Designing an antibody Fv against a putative CoA-binding protein

The target was a putative CoA-binding protein from Actinomycetota, possibly a single domain of it. The site consisted mostly of loops, with a few helical residues.

Target sequence: MDIAQIVRDTKTIAVVGASANPARPSNEVYRYLRATGDYTLYPVNPTITELDGDQAYASLADLPVVPDLVDVFRRTEELPGVLAEVLALPTRPKTLWLQEGLIDEAVAAEARAAGMSVVMDRCLKVEHARLR

Starting Fv: VH: QVQLQQSDAELVKPGASVKISCKASGYTFTNYVIHWVKQKPEQGLEWIGYIRARSGDTKYNEKFKGKATLTADKSSSTAYMQLNSLTSEDSAVYFCKMTGKRYWGQGTTLTVSS VL: DIVMTQSQKFMSTSLGNRVSVTCKASQNIYGEVAWFQQKPGQSPKTLIYSASRRNSGVPDRFTGSGSGTDFTLTINNVQSEDLAEYFCQQSQDITKTFGGGTKLEIK

In silico complex, binder last:
Amino acid sequence: MDIAQIVRDTKTIAVVGASANPARPSNEVYRYLRATGDYTLYPVNPTITELDGDQAYASLADLPVVPDLVDVFRRTEELPGVLAEVLALPTRPKTLWLQEGLIDEAVAAEARAAGMSVVMDRCLKVEHARLR
Amino acid sequence: QVQLQQSDAELVKPGASVKISCKASGYTFTNYVIHWVKQKPEQGLEWIGYIRARSGDTKYNEKFKGKATLTADKSSSTAYMQLNSLTSEDSAVYFCKMTGKRYWGQGTTLTVSS
Amino acid sequence: DIVMTQSQKFMSTSLGNRVSVTCKASQNIYGEVAWFQQKPGQSPKTLIYSASRRNSGVPDRFTGSGSGTDFTLTINNVQSEDLAEYFCQQSQDITKTFGGGTKLEIK
Repeated sequence: MDIAQIVRDTKTIAVVGASANPARPSNEVYRYLRATGDYTLYPVNPTITELDGDQAYASLADLPVVPDLVDVFRRTEELPGVLAEVLALPTRPKTLWLQEGLIDEAVAAEARAAGMSVVMDRCLKVEHARLR
Repeated sequence: QVQLQQSDAELVKPGASVKISCKASGYTFTNYVIHWVKQKPEQGLEWIGYIRARSGDTKYNEKFKGKATLTADKSSSTAYMQLNSLTSEDSAVYFCKMTGKRYWGQGTTLTVSS
Repeated sequence: DIVMTQSQKFMSTSLGNRVSVTCKASQNIYGEVAWFQQKPGQSPKTLIYSASRRNSGVPDRFTGSGSGTDFTLTINNVQSEDLAEYFCQQSQDITKTFGGGTKLEIK
């Protein structure tokens, strides 16, 4: 798994657990990624209808496309449910990205067995910035 | 061209129900959320609720629970708002509005008169 | 509900001037505010979203600013077609609320 290659090759990102609260890491990362201009972003959070002018979606199933990368800002106990949503998509995303503090070896093993790249406990903003 | 075409003005009696339509064209209807907004001349704009066109999931302003019912028909790309138990307080212009593309329908004037 | 207050109901100006329409939220809404223009007899039109982002096709003389609780729509070089009512709306809460509106008159 090559993080640099993932960051360069990704075009579409679903941000699961997106938030309008700037104190949340998901907001900071969302706004950073949007500012790069490198990605099409899909905020996923059933409690909002939009974020930073982008339409928010209640679930991964509601997305108009299967995203290249699923960037996860959920609680650790919710990760199996997020993986179930990912695996229920018509095709599989290329990457499951679990943000800082999110480690679940069982979820990672299952996603990899389904043919996905998995990154755990890393910030997509930080990894993107390191390549610049 | 994105367009939200609403049904014609309605004149109805107190106690009746009315169903206002909002037909979408120029985009994939199921990808977006449709909001409904009430405008009275003296009282400005009030948000009624939304419907997610794909799932049919709805959320209502507490003030409109029991008054408004939102539905969507995917096959006709049309959202509907039914207003029940009409009173003169329901006389207003009603708009549908999509999230994401930020377009508004042209409005539907409802007049409730005995 | 989050109350959005537009303290000025009417404003008058001359062609070419700058005007500022203000909006205050009853609690922190970060940058989750939109501005709408409603010309007489027409439906509202989105000018600004996310506090400062111009919607497609909106002239750059319209600018939005502010964060937290205090927000401003500024119209530079006011034109005759800017005769309208201007509303703010918060989208921070699931229950959306609007300001009471500000009618702009041009002398």

All structures and binding outcomes here came from a model, and none was measured. Binder residues carry the prefix VH or VL, unprefixed residues belong to the target, and numbering is sequential along each chain. Each round mutated the reference, meaning the best design so far. The first reference was the starting Fv, which could not be placed on the target with confidence.

Round 1 made VH R54K in CDR-H2, and predicted binding was about the same. The lysine hydrogen-bonded to the backbone of A61 and lay against D62, but there was no reliable starting pose to compare it with. The arginine was retained.

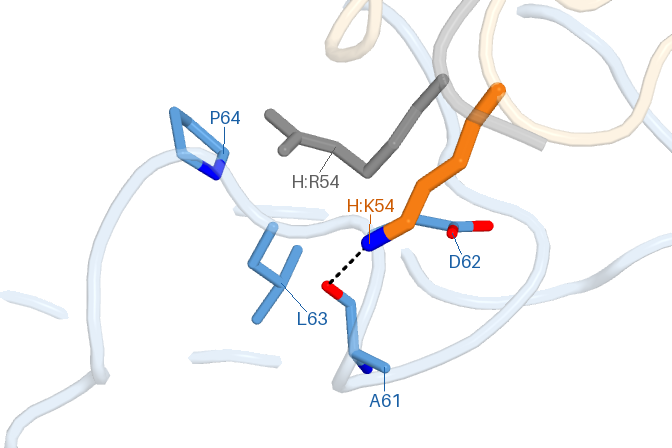
VH R54K beside target A61, D62, L63 and P64, with the old side chain gray, the new one orange and target residues blue. Here and below, any dashes link polar atoms that lie close in one sampled model; the description keeps to bonds found in a majority of the models.

Round 2 made VL D93G in CDR-L3, and the modelled interface improved greatly. Where the pose had been uncertain, the glycine now sat at the edge of T47, I48 and T49, only grazing them. The benefit may therefore have come from removing a carboxylate near an acidic stretch of the target, or from glycine's backbone freedom. This design became the reference.

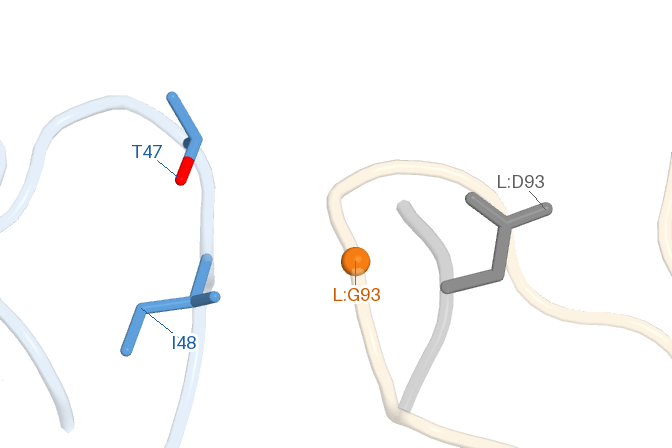
VL D93G with target T47 and I48.

Round 3 combined VH R54G with the framework mutation VL Y49F and was predicted to bind far worse. The arginine had rested on D62 and hydrogen-bonded to its backbone, while the tyrosine had lain against G53. The mutant had no dependable pose and was dropped. Losing the arginine side chain, the tyrosine hydroxyl or both could have been responsible.

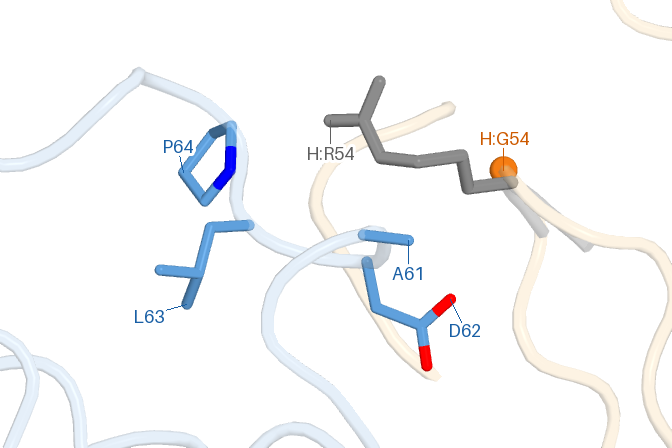
VH R54G with target A61, D62, L63 and P64.

Round 4, VL I94L in CDR-L3, was superior by the score. Both side chains packed against T47 and I48. A backbone-to-backbone hydrogen bond with T47 disappeared, and VL K96 gained a salt bridge to E50. Moving the side-chain branch away from the backbone may have let the loop settle differently. The leucine was carried forward.

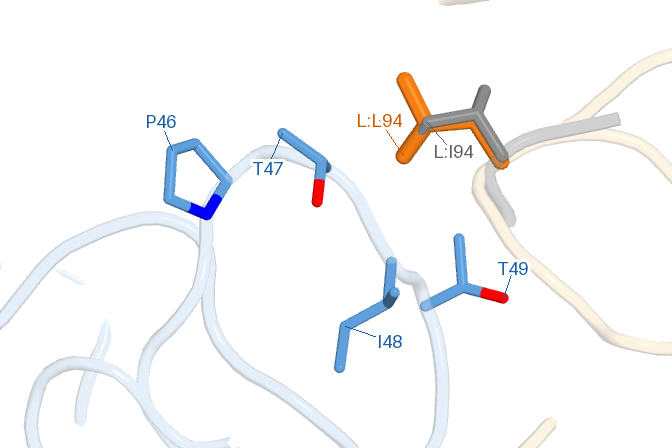
VL I94L with target P46, T47, I48 and T49.

Round 5 paired VH V33D in CDR-H1 with VL G31T in CDR-L1, and the design was predicted to bind better. The aspartate kept valine's backbone hydrogen bond to Q55 and replaced its nonpolar contact with a side-chain hydrogen bond, a natural match for a glutamine amide. VH T99 also began hydrogen-bonding to Q55. VL position 31 had no steady target contact before or after, which pointed toward the aspartate, although the effects were not separated. Both mutations entered the reference.

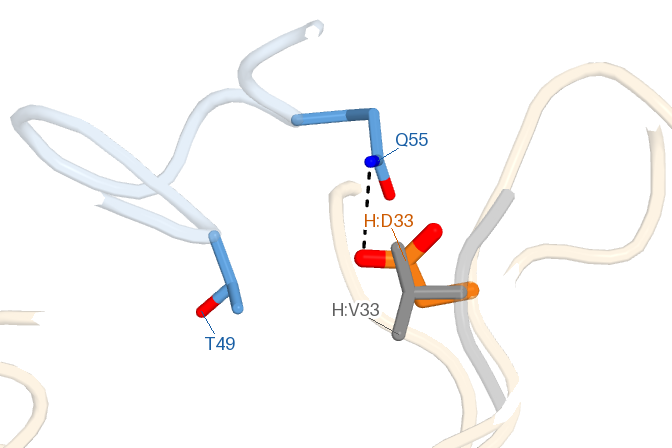
VH V33D with target T49 and Q55.

In round 6, VH A53T and VL E32S left the design about level by the score. Neither residue at VH position 53 engaged the target steadily. The CDR-L1 glutamate had touched A20 and hydrogen-bonded to the D52 backbone, whereas serine only brushed A20. Those contacts seemed dispensable, or were offset by new ones elsewhere. Neither mutation was kept.

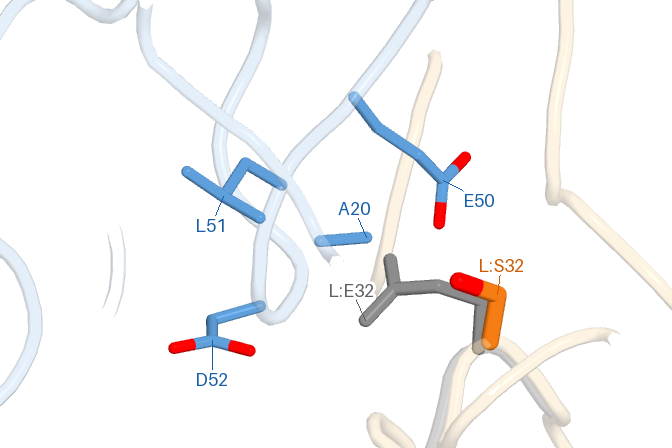
VL E32S with target A20, E50, L51 and D52.

With VH N31L and VL Y30E in round 7, the modelled interface deteriorated sharply, and both were discarded. The leucine preserved asparagine's backbone hydrogen bond to Y57 and its contact with P64. The glutamate, like the tyrosine, lay against A20, N21 and P22, although VL E32 lost its bond to D52. Such similar contacts explained little, but placing a charge on that largely nonpolar patch may have been costly.

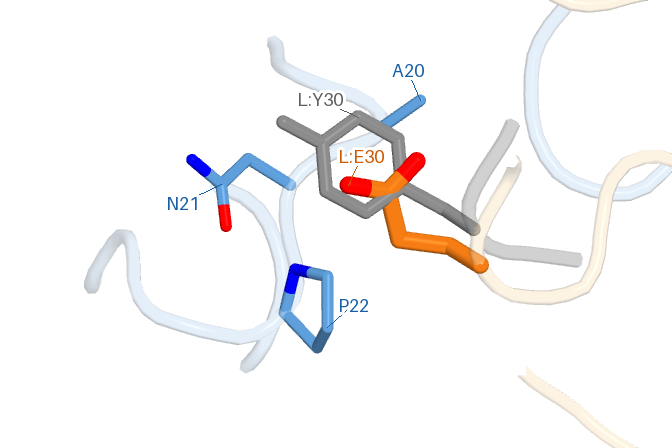
VL Y30E with target A20, N21 and P22.

Round 8 introduced VH R102K and VL L94F, making binding less likely by the model. The CDR-H3 arginine had hydrogen-bonded to the G53 backbone, while lysine found no lasting partner. Phenylalanine extended leucine's contacts with T47 and I48 to include T49, and VH R54 lost hold of D62. The larger ring may have shifted the Fv, but neither mutation could be singled out. The reference stood.

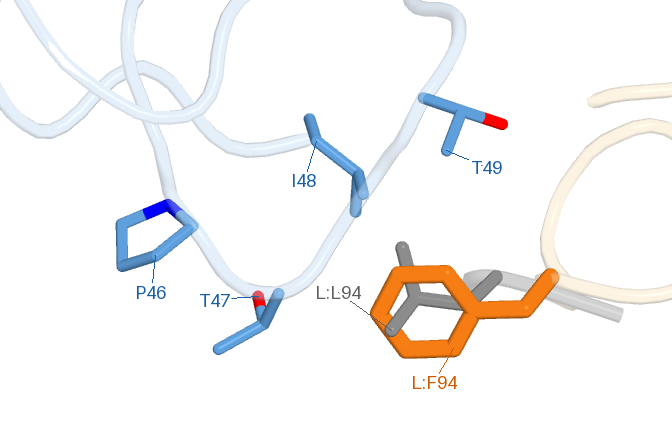
VL L94F with target P46, T47, I48 and T49.

Round 9, VL S50K in CDR-L2, was predicted to bind worse and was set aside. Serine's hydrogen bond to D52 became a salt bridge, but VL E32 lost its bond to D52 and VL G93 lost its backbone pairing with T49. Despite its complementary charge, lysine was probably too long to fit without disturbing neighboring loops.

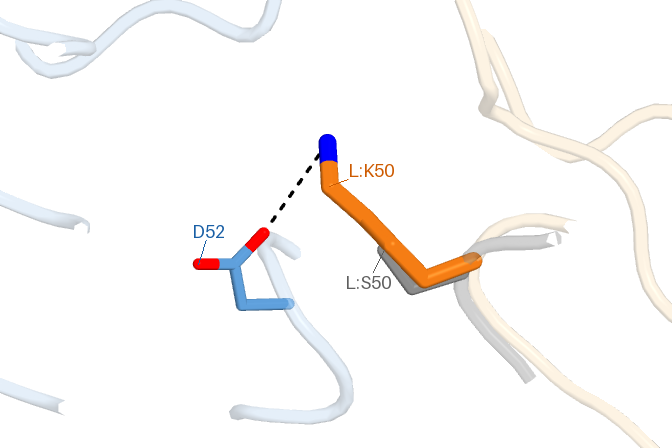
VL S50K with target D52.

Round 10 made VH R102W, with little change in predicted binding. The arginine's bond to the G53 backbone gave way to tryptophan packing against D54 and hydrogen-bonding to it. One interaction apparently substituted for the other, and the reference kept arginine.

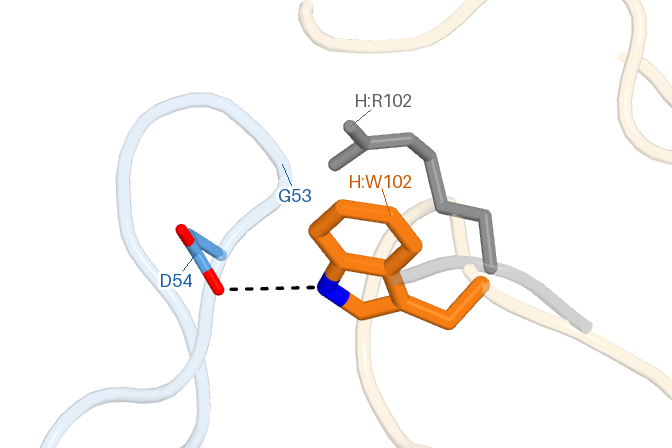
VH R102W with target G53 and D54.

In round 11, VH Y50Q in CDR-H2 was comparable by the score and was not adopted. Glutamine rested on T49 as tyrosine had, suggesting that a ring was unnecessary there. VH R52 gained a salt bridge to D62, perhaps balancing contacts lost by VH N31 and VH Y32.

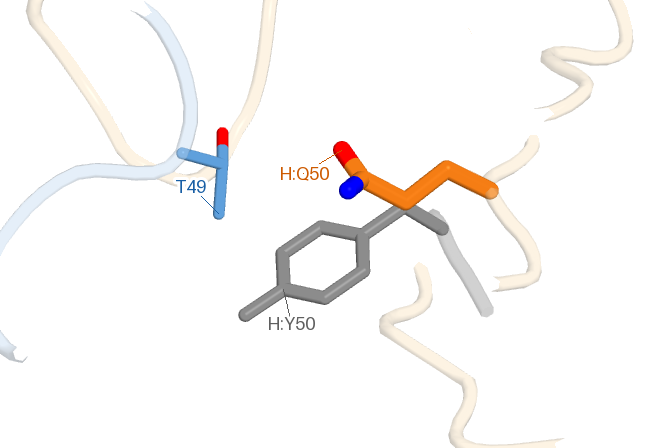
VH Y50Q with target T49.

Round 12, VL Y30L, was inferior by the score. Leucine still touched A20 and N21 but no longer reached P22, and both VL E32 and VL S50 lost their bonds to D52. Aromatic rings pack well against proline, so the tyrosine may have steadied this side of the interface. It stayed in the reference.

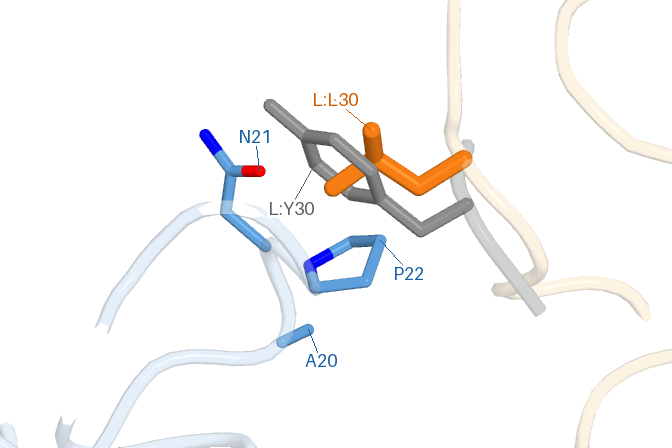
VL Y30L with target A20, N21 and P22.

Round 13 combined VH G100F with VL S50K and was far less likely to bind, by the model. The CDR-H3 glycine had skimmed G53 and Q55, whereas phenylalanine made no stable contact. Lysine again exchanged serine's hydrogen bond for a salt bridge to D52. Meanwhile VH R54 left D62, and the like-charged VH D57 approached it. The drop exceeded that for VL S50K alone, suggesting that phenylalanine added a penalty in this pairing, perhaps by distorting its loop. Both mutations were dropped.

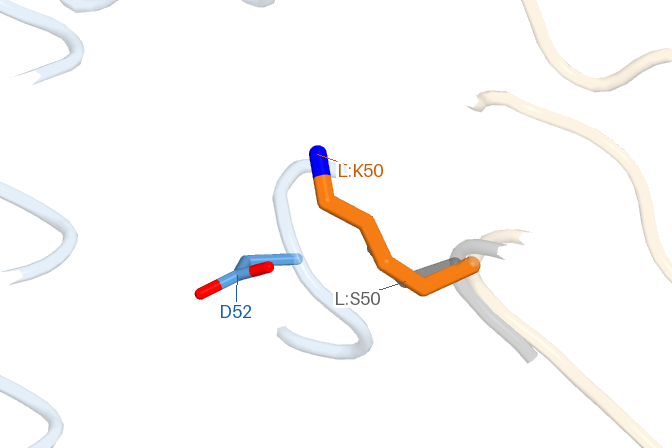
VL S50K with target D52.

Round 14 made VL S91T in CDR-L3, and the modelled interface held steady. Both residues leaned on E50, so the extra methyl group appeared to fit without helping. VH T99 traded its hydrogen bond to Q55 for simple packing. The serine remained.

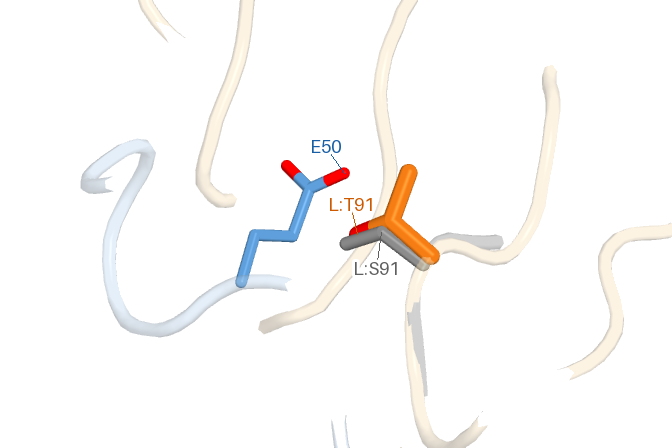
VL S91T with target E50.

Round 15 introduced VH R52L and VL S50G, and the modelled interface deteriorated. The CDR-H2 arginine had hydrogen-bonded to the I48 backbone, while leucine had no persistent contact. Glycine lost serine's hydrogen bond to D52 and scarcely reached that residue. Either lost polar interaction could have contributed, and neither mutation was kept.

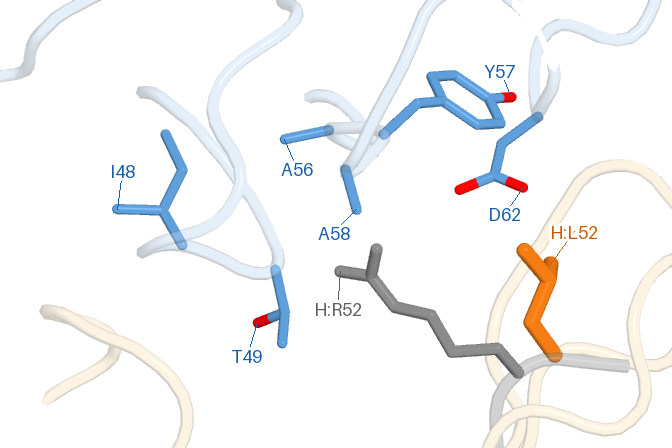
VH R52L with target I48, T49, A56, Y57, A58 and D62.

The best design overall came from round 5 and carried VH V33D, VL G31T, VL D93G and VL I94L. It had a confidently modelled interface and was predicted to bind far better than the starting Fv.

Final Fv: VH: QVQLQQSDAELVKPGASVKISCKASGYTFTNYDIHWVKQKPEQGLEWIGYIRARSGDTKYNEKFKGKATLTADKSSSTAYMQLNSLTSEDSAVYFCKMTGKRYWGQGTTLTVSS VL: DIVMTQSQKFMSTSLGNRVSVTCKASQNIYTEVAWFQQKPGQSPKTLIYSASRRNSGVPDRFTGSGSGTDFTLTINNVQSEDLAEYFCQQSQGLTKTFGGGTKLEIK

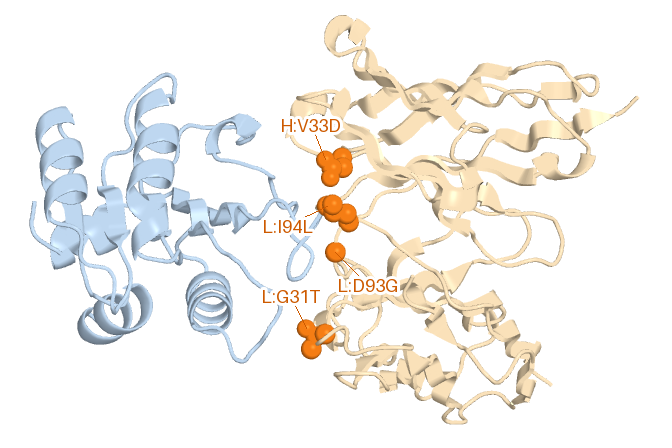
The final complex, with the target pale blue, the binder pale orange and side chains that differ from the start as orange spheres.

The predictions favored a binder that followed the target loop from T47 to Q55 with compact side chains and hydrogen bonds. That meant glycine at VL 93 pairing with the T49 backbone, leucine at VL 94 against T47 and I48, and a small hydroxyl at VL 50 facing D52. Aspartate at VH 33 suited Q55, although it was introduced only alongside VL G31T. Around this core, the preferred design had an aromatic ring at VL 30 covering A20 to P22, and arginines at VH 52, VH 54 and VH 102 bonding to the target backbone. Evidence for those arginines came from paired mutations, and tryptophan served about equally at VH 102. VH 50, VL 32 and VL 91 also tolerated the substitutions tried. The model disfavored aspartate at VL 93, lysine at VL 50, loss of the ring at VL 30 and, less certainly, bulk at VH 100.